The target is 2-C-methyl-D-erythritol 4-phosphate cytidylyltransferase from Mannheimia succiniciproducens.

Target sequence: MTRHSRPIIAVVPAAGVGSRMQADKPKQYLTLLGKTLLEHTLEVLLSYTPIQQIILAVAENDPYLDQLDVIRQPKIKIVQGGRDRAGSVFNGLKAITQPHAWVMVHDAARPCLTHEDLDKLLQIEDDNGGILAIPAVDTIKRASAEKQIIQTEDRSQLWQAQTPQFFRADLLYRALQQAFEHGLAVTDEASAMEFAGFRPHLVAGRSDNLKVTRPEDLKLAEFYLSRK

Starting sequence of the 64-residue minibinder: SDEAPPDFNRLILSRVRRMAKEVGDMPLYRRAKAEAPKILKAEGADAQARYLFRQLRKLRKQQQ

Structure prediction before any mutation:
Amino acid sequence: MTRHSRPIIAVVPAAGVGSRMQADKPKQYLTLLGKTLLEHTLEVLLSYTPIQQIILAVAENDPYLDQLDVIRQPKIKIVQGGRDRAGSVFNGLKAITQPHAWVMVHDAARPCLTHEDLDKLLQIEDDNGGILAIPAVDTIKRASAEKQIIQTEDRSQLWQAQTPQFFRADLLYRALQQAFEHGLAVTDEASAMEFAGFRPHLVAGRSDNLKVTRPEDLKLAEFYLSRK
Amino acid sequence: SDEAPPDFNRLILSRVRRMAKEVGDMPLYRRAKAEAPKILKAEGADAQARYLFRQLRKLRKQQQ
């Protein structure tokens, strides 16, 4: 199977509530530039020709999703999310029917993703897979439970993970399954692959691929989207 | 069918070998290599995956 024949499927976990935004609705449904964060994010993936399907995992009885015209696009399939982000990703993986598929797992709240960064991920062909990430810029401190500095870390080999994270769908599915069975805390897709002994590649992404987490992030995302 | 292991299981065994070499516990790898086909035949692919994953966890503790 050549890399040109591998199906590429996006999985977008979107069942979270986004409590740090202090909003009356989940953050992916907050709007900027006339569209929700989720719409901006899905449009980047829909416009990327190599992606054959987008699986969107949403909360049970989500009252906002049906208001969005974008979900009627033929490439989009809706599944029910899980108890947490990792469970939502797992449920999305279950819906993949294409043999030999690779999956791009992408945060619903990263609307500023570019095709440039997606092209970089497609260069990965080995079983380790890989993720977008950026080298740590700021000094990193290790904290005690009391929020006092224990030590300054050597940041020269530290990276901040982004999404998409790009893996063989079958390997990621099995890695998540094993991590769950062993009670391991999965924070991202790479961590599940790491538990299974893989060494995912770090692919340098753009710093404007921020995750909207706090209210102030909306203005920054708006700036990045308006200059594109 | 238990006839051929899934790719995941085969790849985990290769990671068990790498980690066993790194920590100096090649006997663990040799046991896993001998037991994995038996577990596949007797209990199936999911049991084999669980067994191999446990070997990785043992090796990871030794790296600490």

All structures and effects on binding were computed, not measured.

The first design carried Arg50Lys in helix 3 of the binder, where the arginine lay against target Glu181 and formed a salt bridge with it. Computed binding went down slightly, and the starting sequence remained the reference, the best design so far and the basis for the next. Lys50 rested on target His182 and made a backbone hydrogen bond to Gln178. The charge was conserved but the salt bridge was not, perhaps because lysine has a shorter reach.

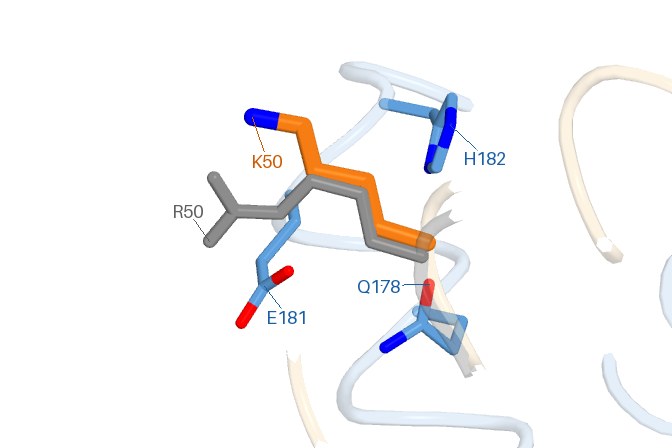
Arg50Lys beside target Gln178, Glu181 and His182, with the old side chain in gray, the new one in orange and target residues in blue. Here and below, any dashes link polar atoms that lie close in one sampled model; the text follows the consensus of the predictions, so the two can differ.

Arg50Gln/Phe53Leu/Arg57Met changed three positions along helix 3. Arg50 had paired with target Glu181, Arg57 had touched His182, and Phe53 had covered a patch formed by Gln178, His182, Leu184, Phe195 and Ala196. The combination was predicted to destabilize the complex and was dropped. Gln50 hydrogen-bonded to target Glu181 and Met57 met Phe195, while Leu53 fell short of Leu184. Reduced packing or the missing charge pair could have been responsible.

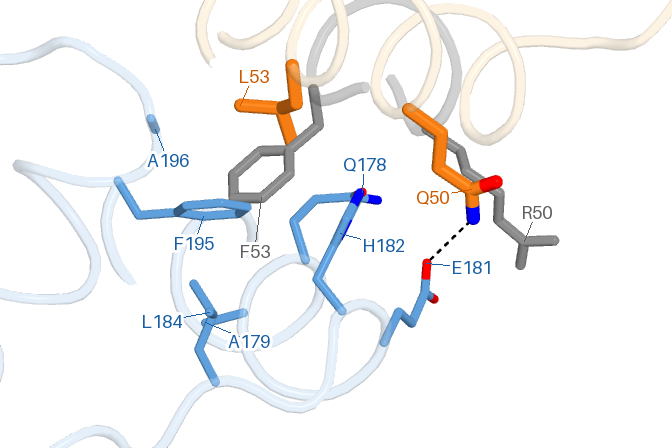
Phe53Leu and Arg50Gln facing target Gln178, Glu181, His182, Leu184 and Phe195.

Arg57Gln replaced only the helix 3 arginine that leaned on target His182. This swap was predicted to be beneficial, and the design became the reference. Gln57 hydrogen-bonded to the backbone of target Phe195, a role that binder Arg60 gave up, and binder Phe53 gained contact with target Ala179. The shorter, neutral amide may have let the helix settle more snugly.

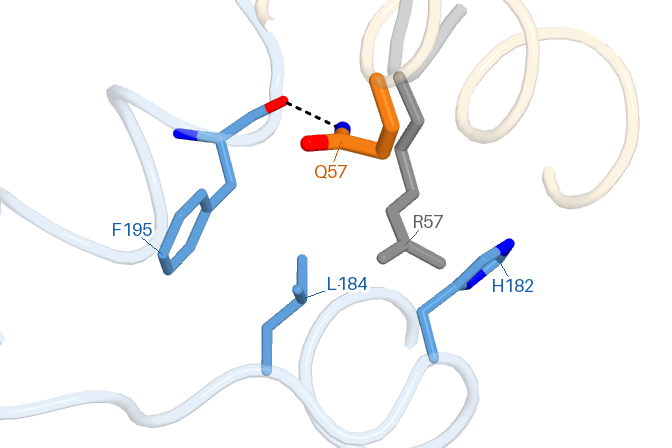
Arg57Gln with target His182, Leu184 and Phe195.

In the binder's N-terminal loop, Ala4Ser/Pro5Ala altered two residues that had no lasting contact with the target. The pair was predicted to be neutral and was not kept. Ser4 touched target Asp170 and hydrogen-bonded to Arg174, which Ala5 only grazed. A bond made from a flexible tail may repay little more than the cost of ordering that tail.

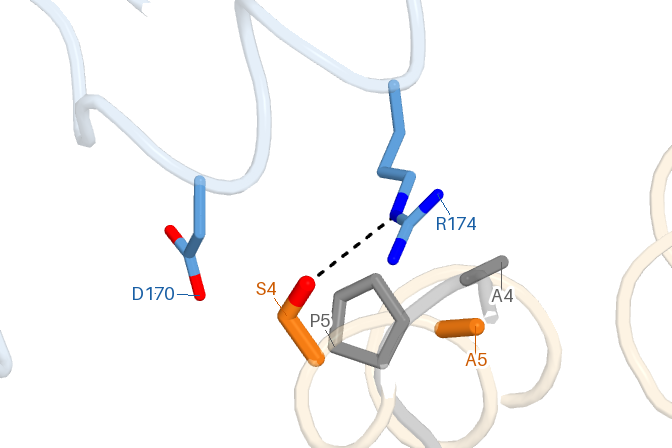
Ala4Ser/Pro5Ala near target Asp170 and Arg174, with the old binder superimposed on the new pose.

Pro5Asn put an amide in place of the same unengaged proline. Computed binding stayed about level, so the reference stood. Asn5 formed a hydrogen bond with target Asp170 and lay against Arg174, but binder Asp7 also came near target Asp170. Repulsion between the two carboxylates may have offset any gain.

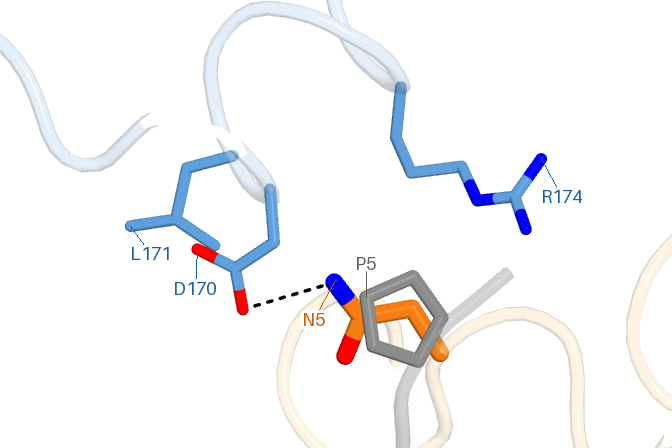
Pro5Asn alongside target Asp170, Leu171 and Arg174.

Further along the loop, Asp7Tyr exchanged the salt-bridge partner of target Arg168 for an aromatic residue. The swap was expected to hurt and was set aside. Tyr7 rested on target Arg168 and hydrogen-bonded to Asp127, while binder Phe8 lost contact with target Leu171. Besides removing a charge pair, the bulky ring probably disturbed the seating of its neighbor.

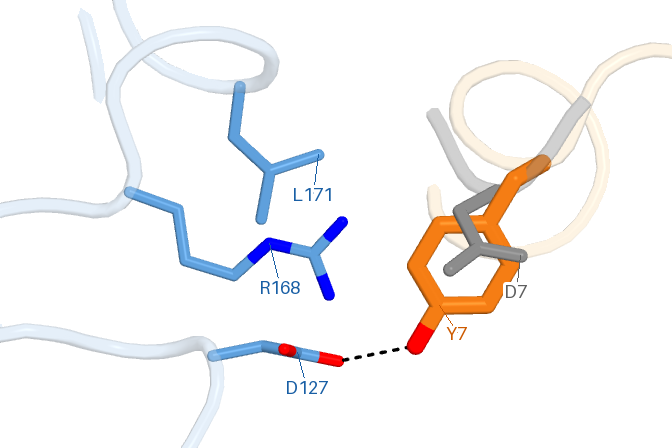
Asp7Tyr among target Asp127, Arg168 and Leu171.

Ala4Glu/Pro5Ala returned to the two loop positions that lacked a steady partner. The predicted effect was negligible, and the reference was unchanged. Neither Glu4 nor Ala5 engaged the target, which suggests that the added charge stayed in solvent.

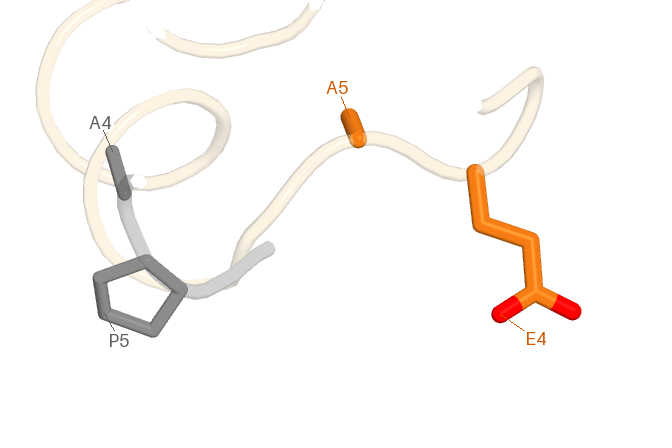
Ala4Glu/Pro5Ala with the old binder overlaid on the new pose and no target residue near enough to draw.

Glu22Trp/Arg60Glu involved two binder helices. Glu22 in helix 1 had formed a salt bridge with target Arg199, while Arg60 in helix 3 had hydrogen-bonded to the backbone of target Glu194 and lain against Phe195. The design was predicted to be strongly deleterious and was discarded. It could not be placed reliably on the target, so no new contacts could be assigned. Tryptophan cannot form the salt bridge, and a glutamate carboxylate cannot donate a hydrogen bond to a backbone carbonyl, so either swap might have contributed.

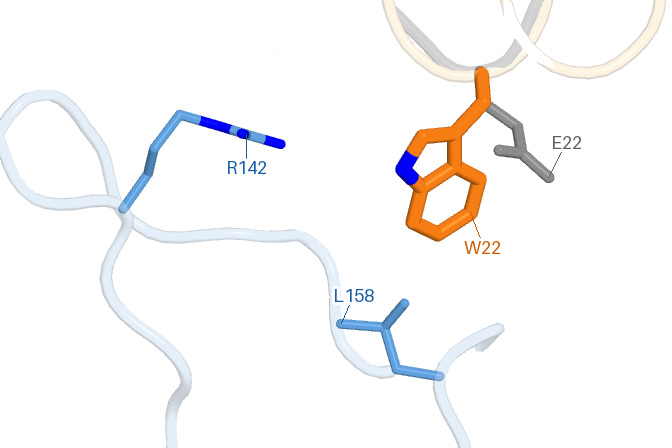
Glu22Trp with target Arg142 and Leu158, the old binder superimposed on the new pose.

Ala4Gln/Arg15Asn combined a swap at a free loop position with one in helix 1, where Arg15 had stretched across target Gly197 and Phe198. Computed binding went up, and both swaps entered the reference. Gln4 found no regular partner, but Asn15 hydrogen-bonded to the backbone of target Ala196 and Gly197, and binder Ile12 gained contact with target Phe198. A short amide suits exposed main chain at the end of a target helix, making Asn15 the likelier contributor, although it was not tested alone.

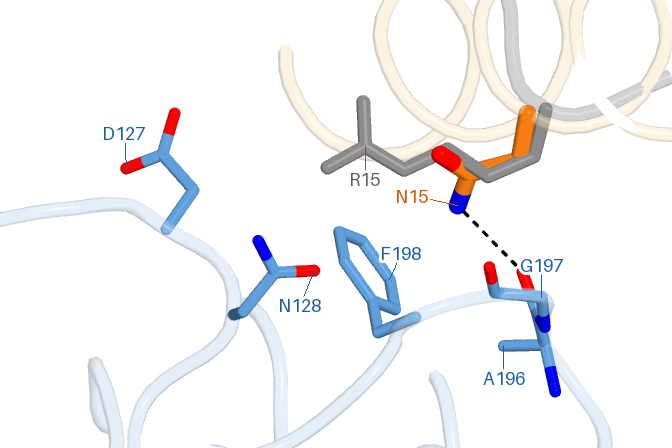
Arg15Asn next to target Ala196, Gly197 and Phe198.

Ile12Ser placed a small polar residue in helix 1, where isoleucine touched target Ala196 and Phe198. It was predicted to destabilize the complex severely, and Ile12 was retained. The modelled binder no longer had a dependable position on the target. Serine presumably left a gap in the nonpolar packing, and its modest helix propensity may have added to the cost.

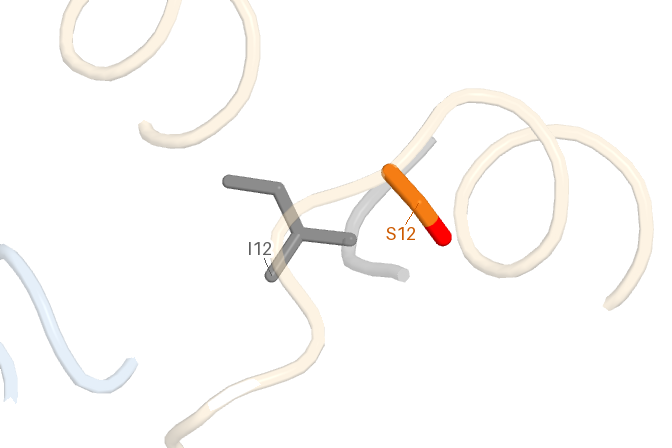
Ile12Ser with the old binder overlaid on the new pose and no target residue within drawing range.

Ala49Leu/Phe53Ile/Arg60Trp redistributed bulk along helix 3. Ala49 had only brushed target Gln178, Phe53 had filled the patch between Gln178 and Phe195, and Arg60 had contacted Glu194 and Phe195. Together the swaps were expected to hurt, and none was kept. Leu49 reached target Gln178, and Trp60 lay on Glu194 and Phe195 without the backbone hydrogen bond. Ile53 lost target Ala179, Leu184 and Ala196, and binder Gln57 lost its hydrogen bond too. Extra bulk on either side apparently could not make up for these losses.

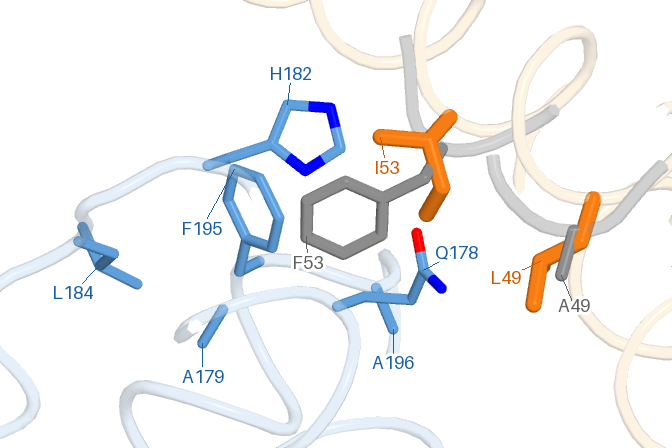
Phe53Ile and Ala49Leu against target Gln178, Ala179, His182, Leu184, Phe195 and Ala196.

Ile12Leu/Met19Leu/Leu56Val exchanged nonpolar residues for similar ones. In helix 1, Ile12 had touched target Ala196 and Phe198 and Met19 had skimmed Gly197; in helix 3, Leu56 had rested on target Ala196. The set was predicted to stabilize the complex slightly and became the reference. Leu12 and Val56 both met target Ala196, while Leu19 remained peripheral. Target Arg168 traded its salt bridge with binder Asp7 for contacts with Pro5 and the Pro6 backbone, and binder Asn15 lost its hydrogen bond to target Gly197. These mixed changes did not clearly explain the small gain.

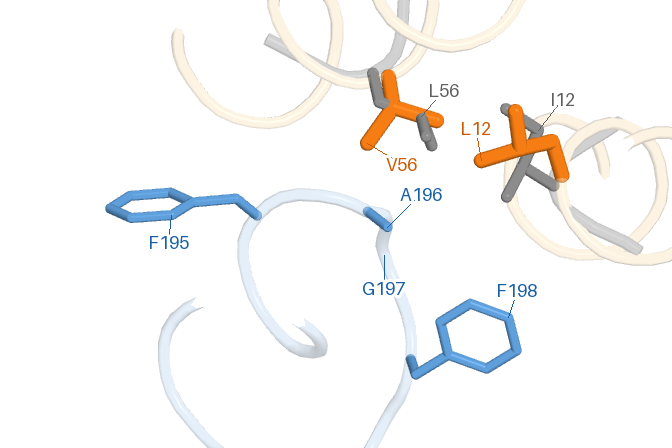
Leu56Val and Ile12Leu around target Phe195, Ala196, Gly197 and Phe198.

Asn9Asp/Arg60Tyr replaced a helix 1 asparagine that scarcely reached target Arg174 and the helix 3 arginine that contacted target Glu194 and Phe195. Computed binding hardly moved, leaving the reference in place. Asp9 formed a salt bridge with target Arg174, and Tyr60 preserved the bond to the Glu194 backbone while spreading over Phe195 and Gly197. The additions may have been worth little because water competes for surface charges and target Arg174 already had a partner in binder Asp46.

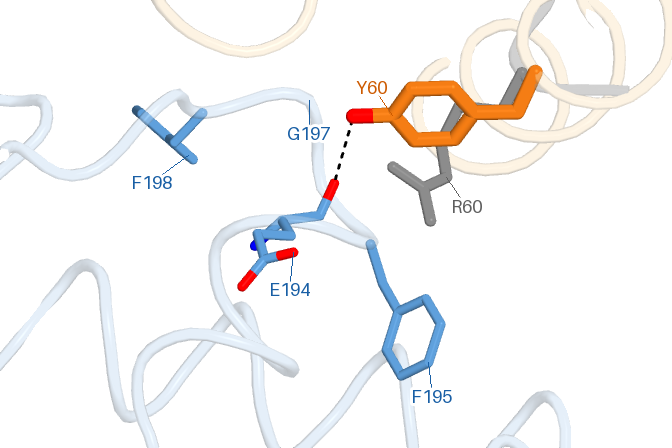
Arg60Tyr beside target Glu194, Phe195, Gly197 and Phe198.

Pro5Ala removed the loop proline, which by now lay against target His100 and Arg168. The swap was predicted to be neutral and was not adopted. Ala5 made no persistent contact, but binder Asp7 recovered its salt bridge with target Arg168. The loop seemed to have alternative arrangements of similar value.

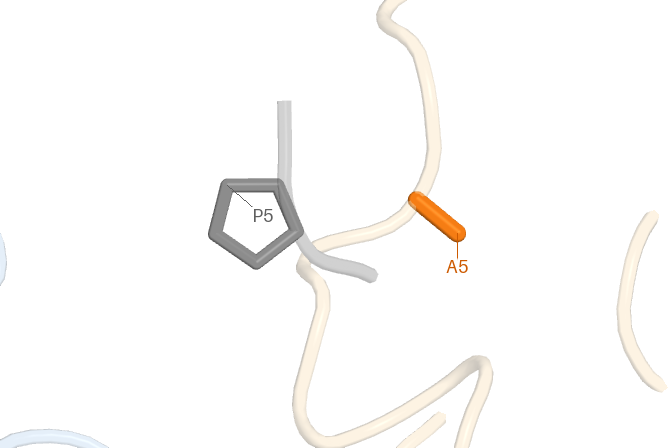
Pro5Ala with the old binder superimposed on the new pose and no target residue close enough to show.

Phe53Glu introduced a carboxylate in helix 3, where the ring touched target Gln178, His182, Leu184, Phe195 and Ala196. Computed binding went down sharply, so the phenylalanine stayed. Glu53 still touched target Gln178 and hydrogen-bonded to His182, but abandoned the three nonpolar residues, and binder Phe8 lost target Ala196 as well. This single swap showed the importance of position 53 directly, probably because a charged group is costly to bury and cannot replace a broad hydrophobic face.

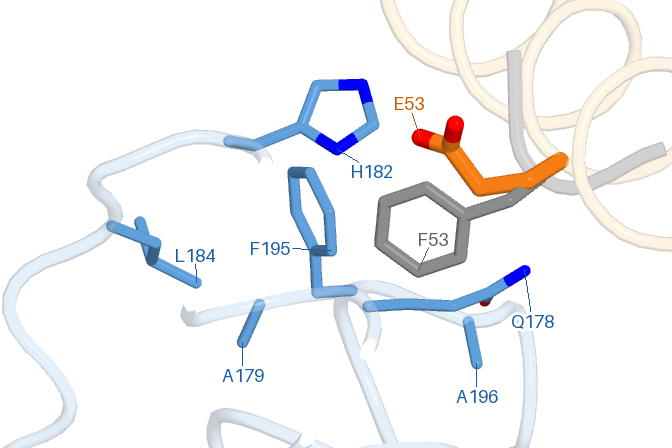
Phe53Glu amid target Gln178, His182, Leu184, Phe195 and Ala196.

Pro6Asn/Phe53Asn put a neutral amide on that patch and also replaced the loop proline whose backbone bonded to target Arg168. The pair was predicted to be deleterious and was rejected. Asn6 had no steady partner. Asn53 hydrogen-bonded to target Gln178 and the Phe195 backbone but no longer touched His182, Leu184 or Ala196. The two effects could not be separated, though the result again suggested that polar bonds were a poor substitute for the ring.

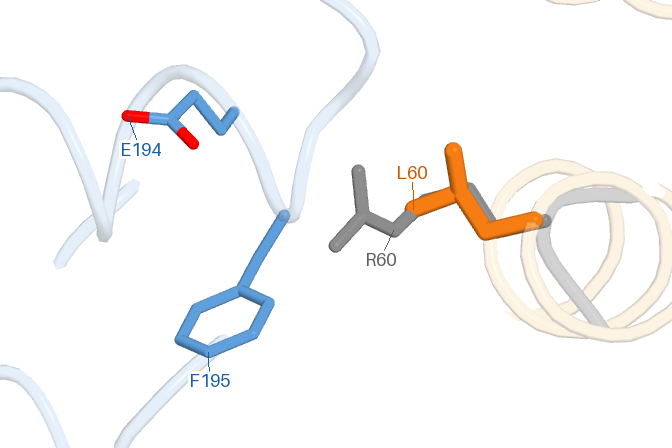
Arg60Leu with target Glu194 and Phe195.

Leu12Val/Arg60Leu, which was evaluated just before Pro6Asn/Phe53Asn and against the same reference, changed the helix 1 leucine on target Ala196 and the helix 3 arginine on target Glu194 and Phe195. It was expected neither to help nor to hurt and was not carried forward. Val12 shifted to target Phe198, and Leu60 kept the Phe195 contact without the backbone bond. Nonpolar packing seemed sufficient at both positions, perhaps aided by a restored bond from binder Asn15 to target Gly197.

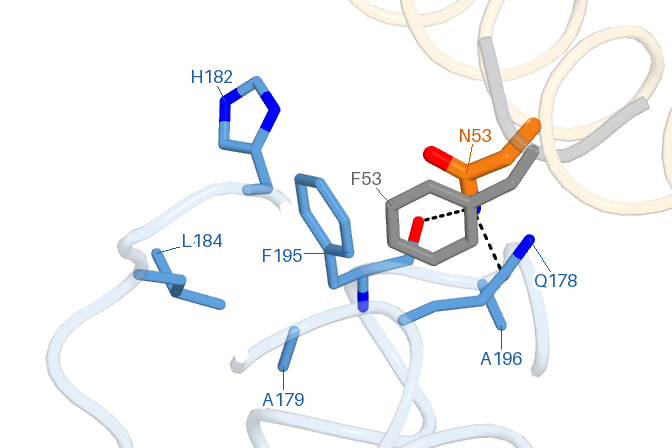
Phe53Asn, from Pro6Asn/Phe53Asn, facing target Gln178, His182, Leu184, Phe195 and Ala196.

Leu11Tyr enlarged a helix 1 residue that touched target Asp127, Leu171 and Phe198. Computed binding was essentially unchanged, and the leucine was retained. Tyr11 kept all three contacts and added a hydrogen bond to target Asp127. The site evidently had room for a ring, but the new bond may only have replaced bonds to water.

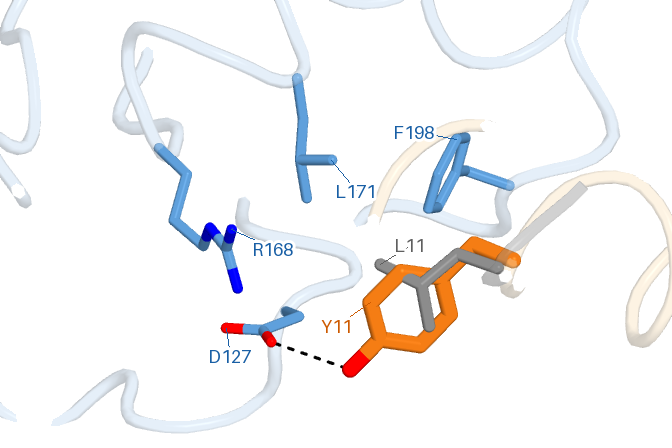
Leu11Tyr with target Asp127, Arg168, Leu171 and Phe198.

The best design overall was Ala4Gln/Ile12Leu/Arg15Asn/Met19Leu/Leu56Val/Arg57Gln. It was predicted to bind far better than the start, and its interface was modelled with confidence.

Final sequence: SDEQPPDFNRLLLSNVRRLAKEVGDMPLYRRAKAEAPKILKAEGADAQARYLFRQVQKLRKQQQ

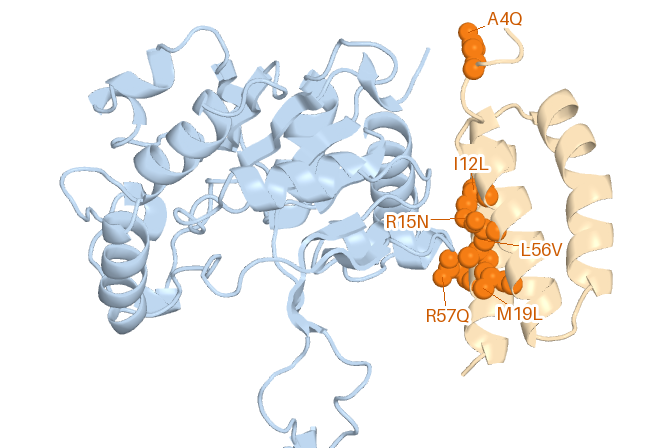
The final complex, with the target in pale blue, the binder in pale orange and side chains that differ from the start as orange spheres.

For this target, the predictions favor a nonpolar center built from binder helices 1 and 3. Phe53 covers target His182, Leu184, Phe195 and Ala196, and every design that replaced it fared worse. Binder Phe8, never varied, covers the adjoining surface around target Leu171 and Ala175. Binder position 12 suits isoleucine, leucine or valine, position 56 leucine or valine, and position 11 leucine or tyrosine.

Around that center, the predictions favor neutral amides at binder positions 15 and 57, bonded to the target backbone at Ala196 and Phe195. The best design also keeps binder Arg50, the bond from Arg18 to target Gly197, and salt bridges from Glu22 and Asp46 to target Arg199 and Arg174, respectively. Position 60 appears to tolerate tyrosine or leucine, and extra contacts from loop positions 4 and 5 offer little. The changes to avoid are a smaller or polar residue at 53, a small polar one at 12, tyrosine at 7, and the combination Glu22Trp/Arg60Glu.